# Nanobody design against a DUF4174 domain-containing protein from Paracoccaceae

Target sequence: MLRATLIALIAATALPATAQEVLDEYLWQARPIVLFANSPNDPRLVQQLDMLTQAERDLEERDVVIIVDTDDESDLRTEFRPQDFQFLLIGKDGQVQYRRPDPVPVRELVRVIDRMPLRRQEMGRN

Starting nanobody, numbered sequentially along the chain: QVQLVESGGGLVQAEGSLRLSCLVSGDTISLKPVGWYRQAPGKQREFVARIFSERITEYADSVRGRFTISKDNSKKTLYLQMGSLQPEDTAVYYCRLLNARSYWGQGTQVTVSS

Predicted structure:
Amino acid sequence: MLRATLIALIAATALPATAQEVLDEYLWQARPIVLFANSPNDPRLVQQLDMLTQAERDLEERDVVIIVDTDDESDLRTEFRPQDFQFLLIGKDGQVQYRRPDPVPVRELVRVIDRMPLRRQEMGRN
Amino acid sequence: QVQLVESGGGLVQAEGSLRLSCLVSGDTISLKPVGWYRQAPGKQREFVARIFSERITEYADSVRGRFTISKDNSKKTLYLQMGSLQPEDTAVYYCRLLNARSYWGQGTQVTVSS
Repeated sequence: MLRATLIALIAATALPATAQEVLDEYLWQARPIVLFANSPNDPRLVQQLDMLTQAERDLEERDVVIIVDTDDESDLRTEFRPQDFQFLLIGKDGQVQYRRPDPVPVRELVRVIDRMPLRRQEMGRN
Repeated sequence: QVQLVESGGGLVQAEGSLRLSCLVSGDTISLKPVGWYRQAPGKQREFVARIFSERITEYADSVRGRFTISKDNSKKTLYLQMGSLQPEDTAVYYCRLLNARSYWGQGTQVTVSS
């Protein structure tokens, strides 16, 4: 009985990380793309990943990183509450800058990123 | 199925050098943060170095100037060049791939003798 009480107290103090804590590692370093899908086999997820991997250099130049989340209990899903397939682009400032329920062409992604104030500053520094 | 396999650990004398490698299978390391952590006996796992791209790297203060992180996307391999090794660098070194969750290797032992 006493041992069970101590175990319960220890478990109550070990809380899982929030979505903010997961994303903080990227803050001011990178522009995460979060791809939500209910299955790793979702055709929209597969299509989106094919598009992104074919544009590796363009995305790397823009400090893009890809997060694939097919875990229906993840902290990111609790925060963003995707219903099905979802594309999110998060800026270096940690703000959601672009969100769509369908695959996004790379050309559109590049245009969105290149209009961001920090990205324009990065390009102007030559 | 994502797997990470470290190699290159071993016994080295103080002031020596070692190069660690981490082979990633089941995923690409392009467009994904990859890094090194270490854990000495009785201590918490601590950050060593992380690479987002050739332009963006981060180091713990304790290793800055002595360690160099790099990666080869085509070989799916992460590297850690360790120089000026000291006994306090003795630890198990783990590579990490960050996605919606972290993927970890099993670790490679580095032992620095005085």

All structures and binding outcomes described here were predicted by computation, not measured in the laboratory.

## 1. F52I

The nanobody's CDR2 residue F52 lay against target Y26, Q29 and A30. F52I left predicted binding essentially unchanged, and the starting design remained the incumbent. The smaller isoleucine touched only Q29, so the ring's broader contact appeared dispensable.

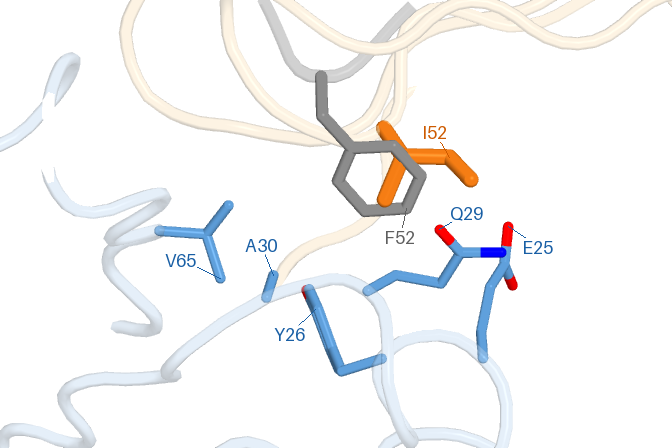
F52I beside target E25, Y26, Q29, A30 and V65, with the old side chain in gray, the new one in orange and target residues in blue. These views use one predicted model apiece and draw its polar contacts as dashes; only those that persist from model to model count as bonds in the text.

## 2. L98K

In CDR3, L98 rested on target E25 and Y26. L98K was predicted to be beneficial and became the incumbent. The lysine only grazed target V22, E25 and Y26, so direct contacts did not explain the gain. A positive charge may simply have suited this acidic surface better.

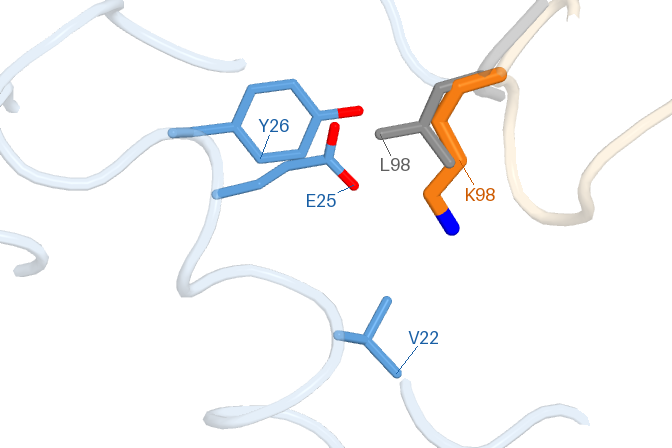
L98K with target V22, E25 and Y26.

## 3. L31R

L31, in CDR1, nestled among target E56, L59, E60 and I66, and its backbone hydrogen-bonded to that of I66. With L31R, predicted binding was sharply reduced, and the edit was discarded. No reliable bound arrangement emerged. Despite the nearby glutamates, the site probably needed a nonpolar group against L59 and I66.

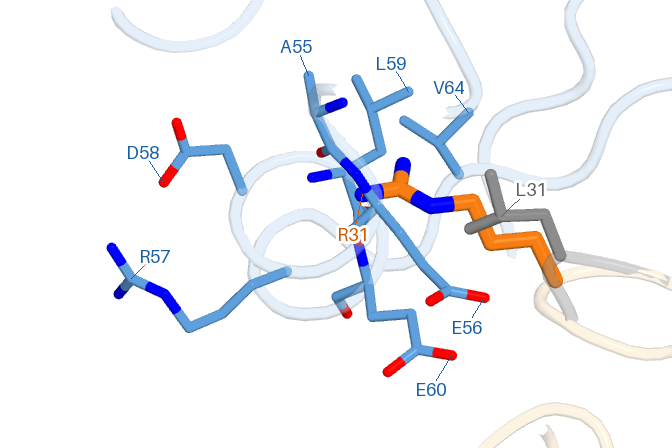
L31R, overlaid on the earlier design's pose, with target E56, L59, E60 and V64.

## 4. L31P, R50S and R55K

This variant changed the leucine beside target L59 and I66, together with CDR2 residues R50 and R55, which formed salt bridges to target E25 and D63, respectively. It badly underperformed the incumbent in silico and was dropped. The complex could not be modelled with confidence. Proline lacks a backbone NH and may have disrupted pairing with I66, while serine cannot form a salt bridge, but no single edit could be blamed.

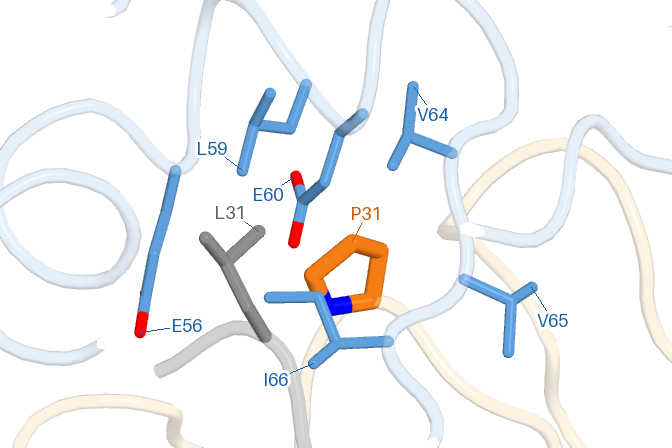
L31P with target E56, L59, E60, V65 and I66.

## 5. P33L

CDR1 residue P33 sat against target Y26 and V65. P33L was predicted to be strongly beneficial, giving a new incumbent that also carried K98. The leucine lay on target E25 and Y26. Nearby, binder K32 reached target I66, binder F52 reached E25, and binder S53 hydrogen-bonded to D63, although binder L31 lost touch with E56. Leucine's longer reach and freer backbone probably let the loops settle more closely onto the target.

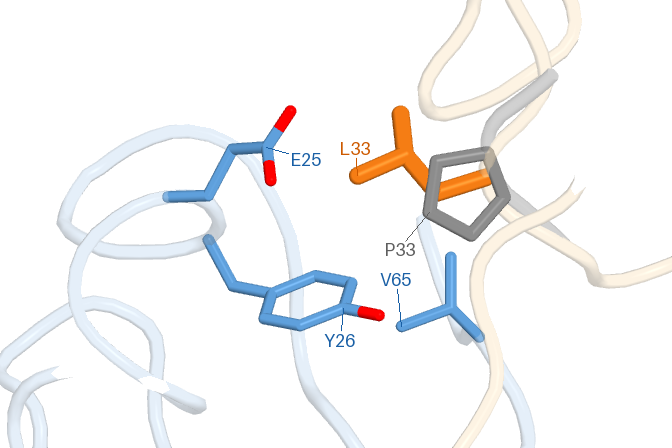
P33L with target E25, Y26 and V65.

## 6. S53N

S53, in CDR2, touched target D63 and made a hydrogen bond to it. S53N was predicted to be very harmful and was not kept. The variant had no trustworthy binding pose. Asparagine can also donate hydrogen bonds, so its greater bulk or different geometry was the likelier problem.

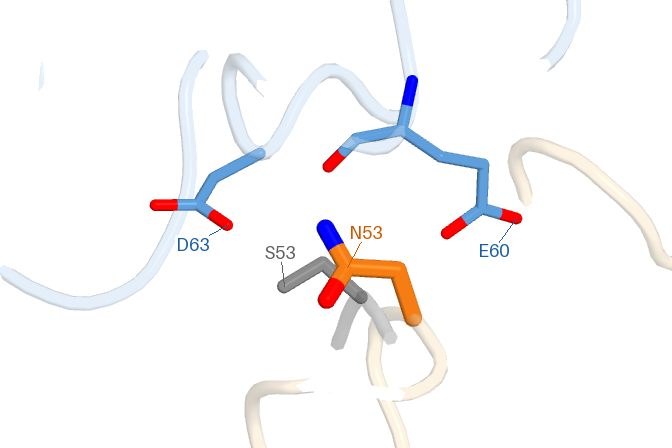
S53N, overlaid on the earlier design's pose, with target E60 and D63.

## 7. L31R, R50G and N99F

Binder L31 contacted target L59, E60 and I66, and R50 paired with target E25. In CDR3, N99 lay along target I67 and V68 and hydrogen-bonded to the V68 backbone. Changing all three greatly reduced predicted binding, so the incumbent stayed. No convincing pose was found. L31R had been enough to cause such a loss in variant 3, so this result said little about the other two edits.

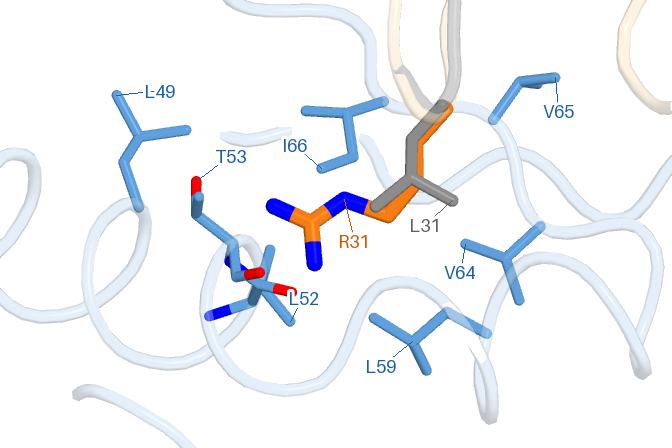
L31R, overlaid on the earlier design's pose, with target L52, L59, V64, V65 and I66.

## 8. L33I

L33I replaced the CDR1 leucine resting on target E25 and Y26 with its isomer. The variant underperformed in silico and was set aside. Isoleucine touched the same residues, but binder K32 lost contact with target I66, and hydrogen bonds from binder S53 to D63 and from binder E54 to E60 disappeared. Branching next to the backbone may have shifted the neighboring loops.

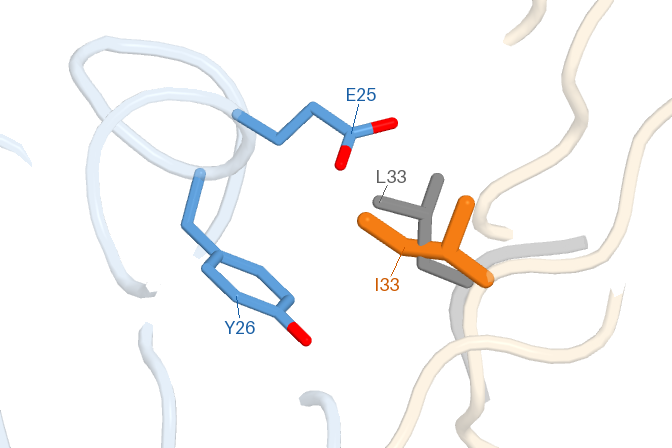
L33I with target E25 and Y26.

## 9. F52Y

Binder F52 now spanned target E25, Y26, Q29 and A30. F52Y was predicted to be neutral, and phenylalanine was retained. Tyrosine kept those contacts and added a hydrogen bond to the E25 backbone. That bond may only have repaid the cost of taking the hydroxyl out of water.

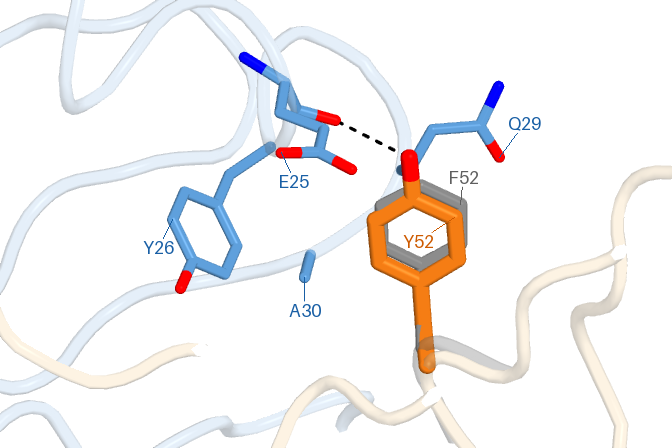
F52Y with target E25, Y26, Q29 and A30.

## 10. L31K

L31K altered the CDR1 leucine that touched target L59, E60 and I66 and paired with the I66 backbone. It was predicted to be severely deleterious and was rejected. As with arginine, the binder could not be placed reliably, again suggesting that a charged side chain did not suit this partly hydrophobic site.

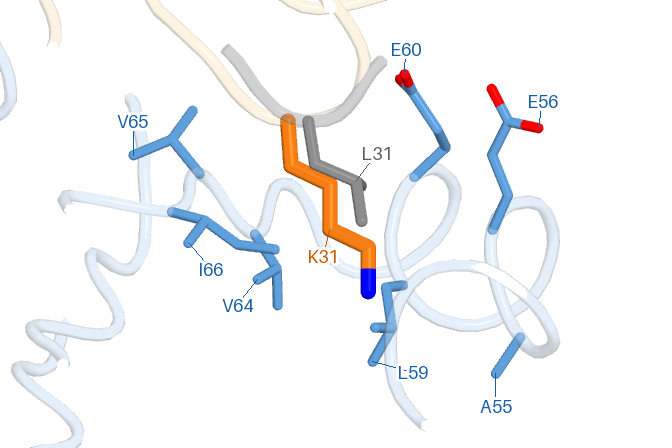
L31K, overlaid on the earlier design's pose, with target E56, L59, E60, V65 and I66.

## 11. N99V

Binder N99 lay against target I67 and V68, with a hydrogen bond to the V68 backbone. Predicted binding was reduced by N99V, leaving the incumbent in place. Valine merely brushed target Y26 and I67, and binder K32 lost I66. New contacts from binder E58 to target Q29 and from framework residue N73 to target E60 did not compensate. Even beside hydrophobic residues, asparagine's bond to the backbone was probably worth more than a nonpolar side chain.

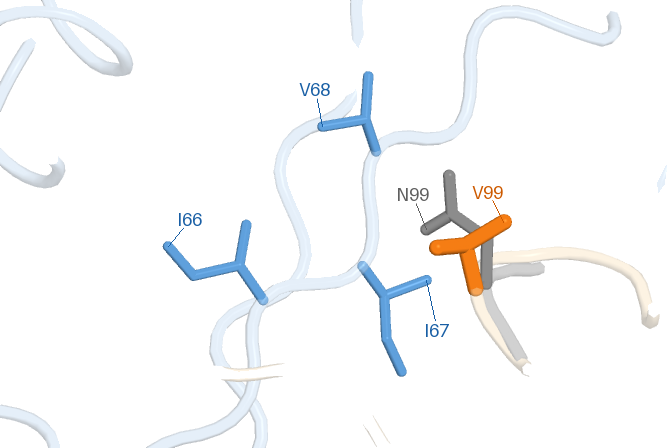
N99V with target I66, I67 and V68.

## 12. I29L, F52I and R101G

CDR1 residue I29 had no persistent target contact, binder F52 covered target E25, Y26, Q29 and A30, and CDR3 residue R101 formed a salt bridge with target D71. Together, the three edits improved predicted binding, and all were carried forward in the new incumbent.

Neither L29 nor G101 steadily touched the target, while I52 moved onto target V65. Binder K98 gained a hydrogen bond to the target V22 backbone. Binder S53 came to rest on target E60 and gave up its bond to D63, and the bond from binder E54 to E60 also went. The loops may have found a better overall fit, but no edit could be credited individually. F52I alone had been neutral in the starting design.

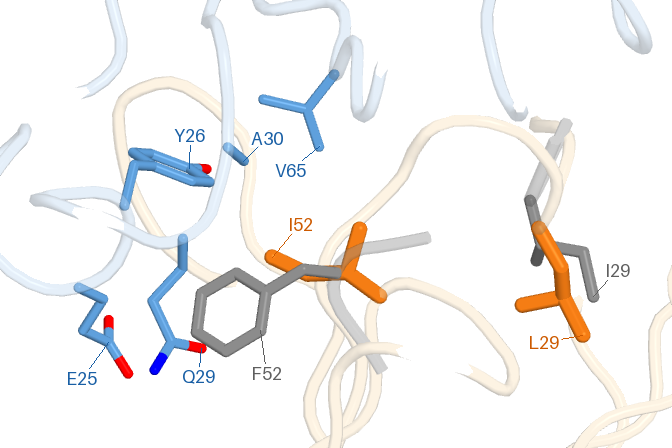
F52I and I29L with target E25, Y26, Q29, A30 and V65.

## 13. L29I, E58K and K98G

Binder L29 made no lasting contact, and CDR2 residue E58 only skimmed target Q29. Binder K98 lay on target E25 and Y26 and hydrogen-bonded to the V22 backbone. The combination was predicted to be highly harmful and was discarded. No dependable pose remained. Removing the lysine side chain was a plausible cause, since it had the most contact to lose, but its effect was not isolated.

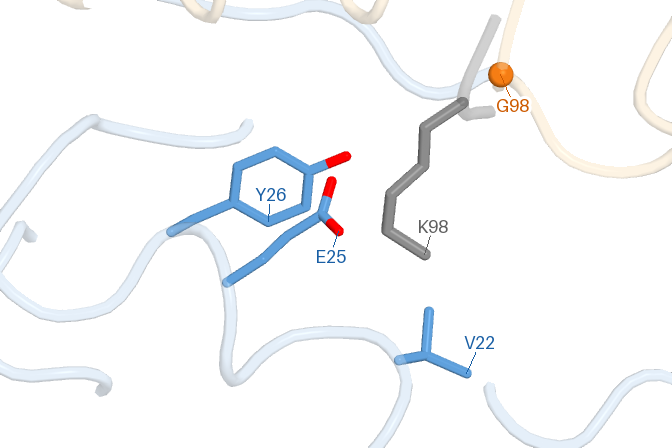
K98G with target V22, E25 and Y26.

## 14. L33I

L33I was tried in the updated incumbent, where the leucine still rested on target E25 and Y26. This variant underperformed by a wide margin in silico, and leucine stayed. Isoleucine again kept the local contacts while its surroundings changed. Binder I52 moved from target V65 to Q29, and binder I56 lost D63. Binder S53 traded contact with E60 for a hydrogen bond to D63, and binder E54 approached the like-charged target E60. Both L33I variants suggested that this side chain's shape helped position CDR2.

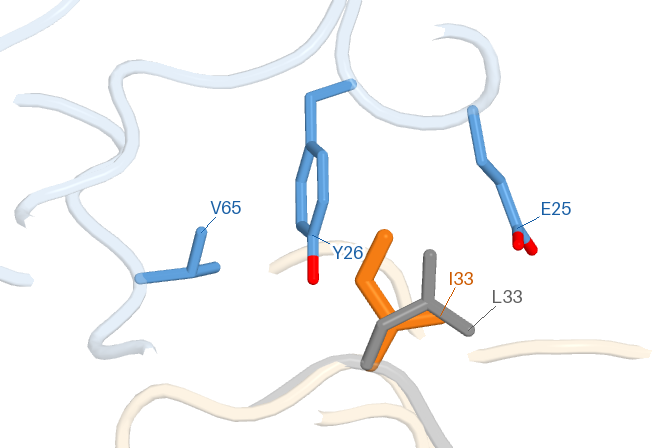
L33I with target E25, Y26 and V65.

## 15. S30M, L31D and I52L

CDR1 residue S30 hydrogen-bonded to target E56, binder L31 sat among target E56, L59, E60 and I66, and binder I52 touched target V65. With these edits, predicted binding was heavily reduced, so none was kept. M30 touched E56 without the hydrogen bond. D31 kept only its contact and backbone pairing with I66, L52 still reached V65, and binder S53 lost E60. Aspartate was a likely liability between hydrophobic and acidic residues, though the other edits may have contributed.

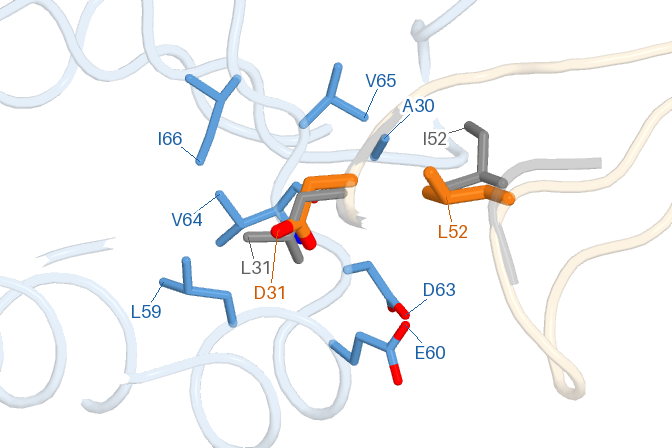
L31D and I52L with target L59, E60, D63, V65 and I66.

## 16. S30H, K32M and R96N

Binder S30 bonded to target E56, binder K32 lightly touched target V65 and I66, and CDR3 residue R96 made a salt bridge with target E25. This variant was predicted to be strongly deleterious and did not replace the incumbent. The nanobody adopted a different pose, with H30 and M32 on target P40 and N96 making no stable contact. Losing the polar links to E56 and E25 together may have released it from its former position.

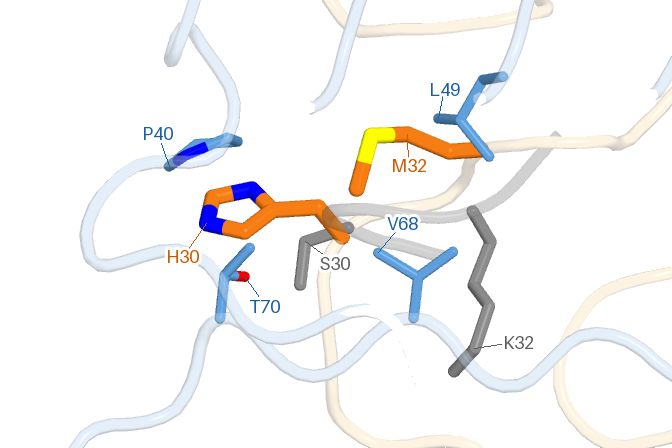
K32M and S30H, with the old binder overlaid on the new pose, near target P40, L49, V68 and T70.

## 17. L31W

L31W changed the CDR1 leucine seated against target E56, L59, E60 and I66. The edit was predicted to be harmful and was not adopted. Tryptophan preserved the backbone pairing with I66 and touched target T53, E56, L59, V65 and I66, but both it and binder S53 were out of contact with E60. Its largely nonpolar ring was tolerated better than arginine or lysine had been, yet was probably too bulky to match leucine's fit.

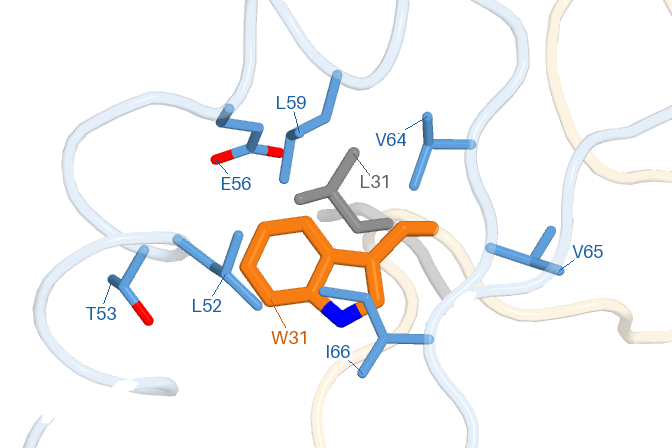
L31W with target T53, E56, L59, V65 and I66.

## The best design and what the target favors

Variant 12 was the best overall, carrying I29L, P33L, F52I, L98K and R101G. It far outperformed the starting nanobody in silico, and its interface was predicted with confidence.

Final sequence: QVQLVESGGGLVQAEGSLRLSCLVSGDTLSLKLVGWYRQAPGKQREFVARIISERITEYADSVRGRFTISKDNSKKTLYLQMGSLQPEDTAVYYCRLKNAGSYWGQGTQVTVSS

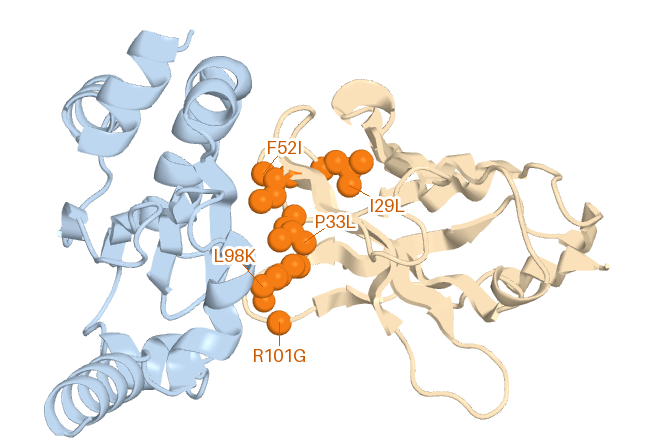
The final complex, with the target in pale blue, the binder in pale orange and side chains that differ from the start as orange spheres.

The predictions favored two CDR1 leucines. Binder L31 fitted against target L59 and I66 while pairing with the I66 backbone, and binder L33 covered target E25 and Y26. In CDR3, they favored lysine at 98, near target V22 and E25, and asparagine at 99, bonded to the target V68 backbone. Binder position 53 preferred small serine to asparagine, whereas position 52 accepted phenylalanine, tyrosine or isoleucine.

Around these residues, the binder met an acidic surface. Its R50 and R96 paired with target E25, its R55 with target D63, and its S30 with target E56. The predictions supported keeping these links, although they were edited only in combinations. The salt bridge from binder R101 to target D71 appeared expendable.

The changes to avoid, by prediction, were charge or excess bulk at binder position 31, proline or isoleucine at 33, asparagine at 53 and valine at 99.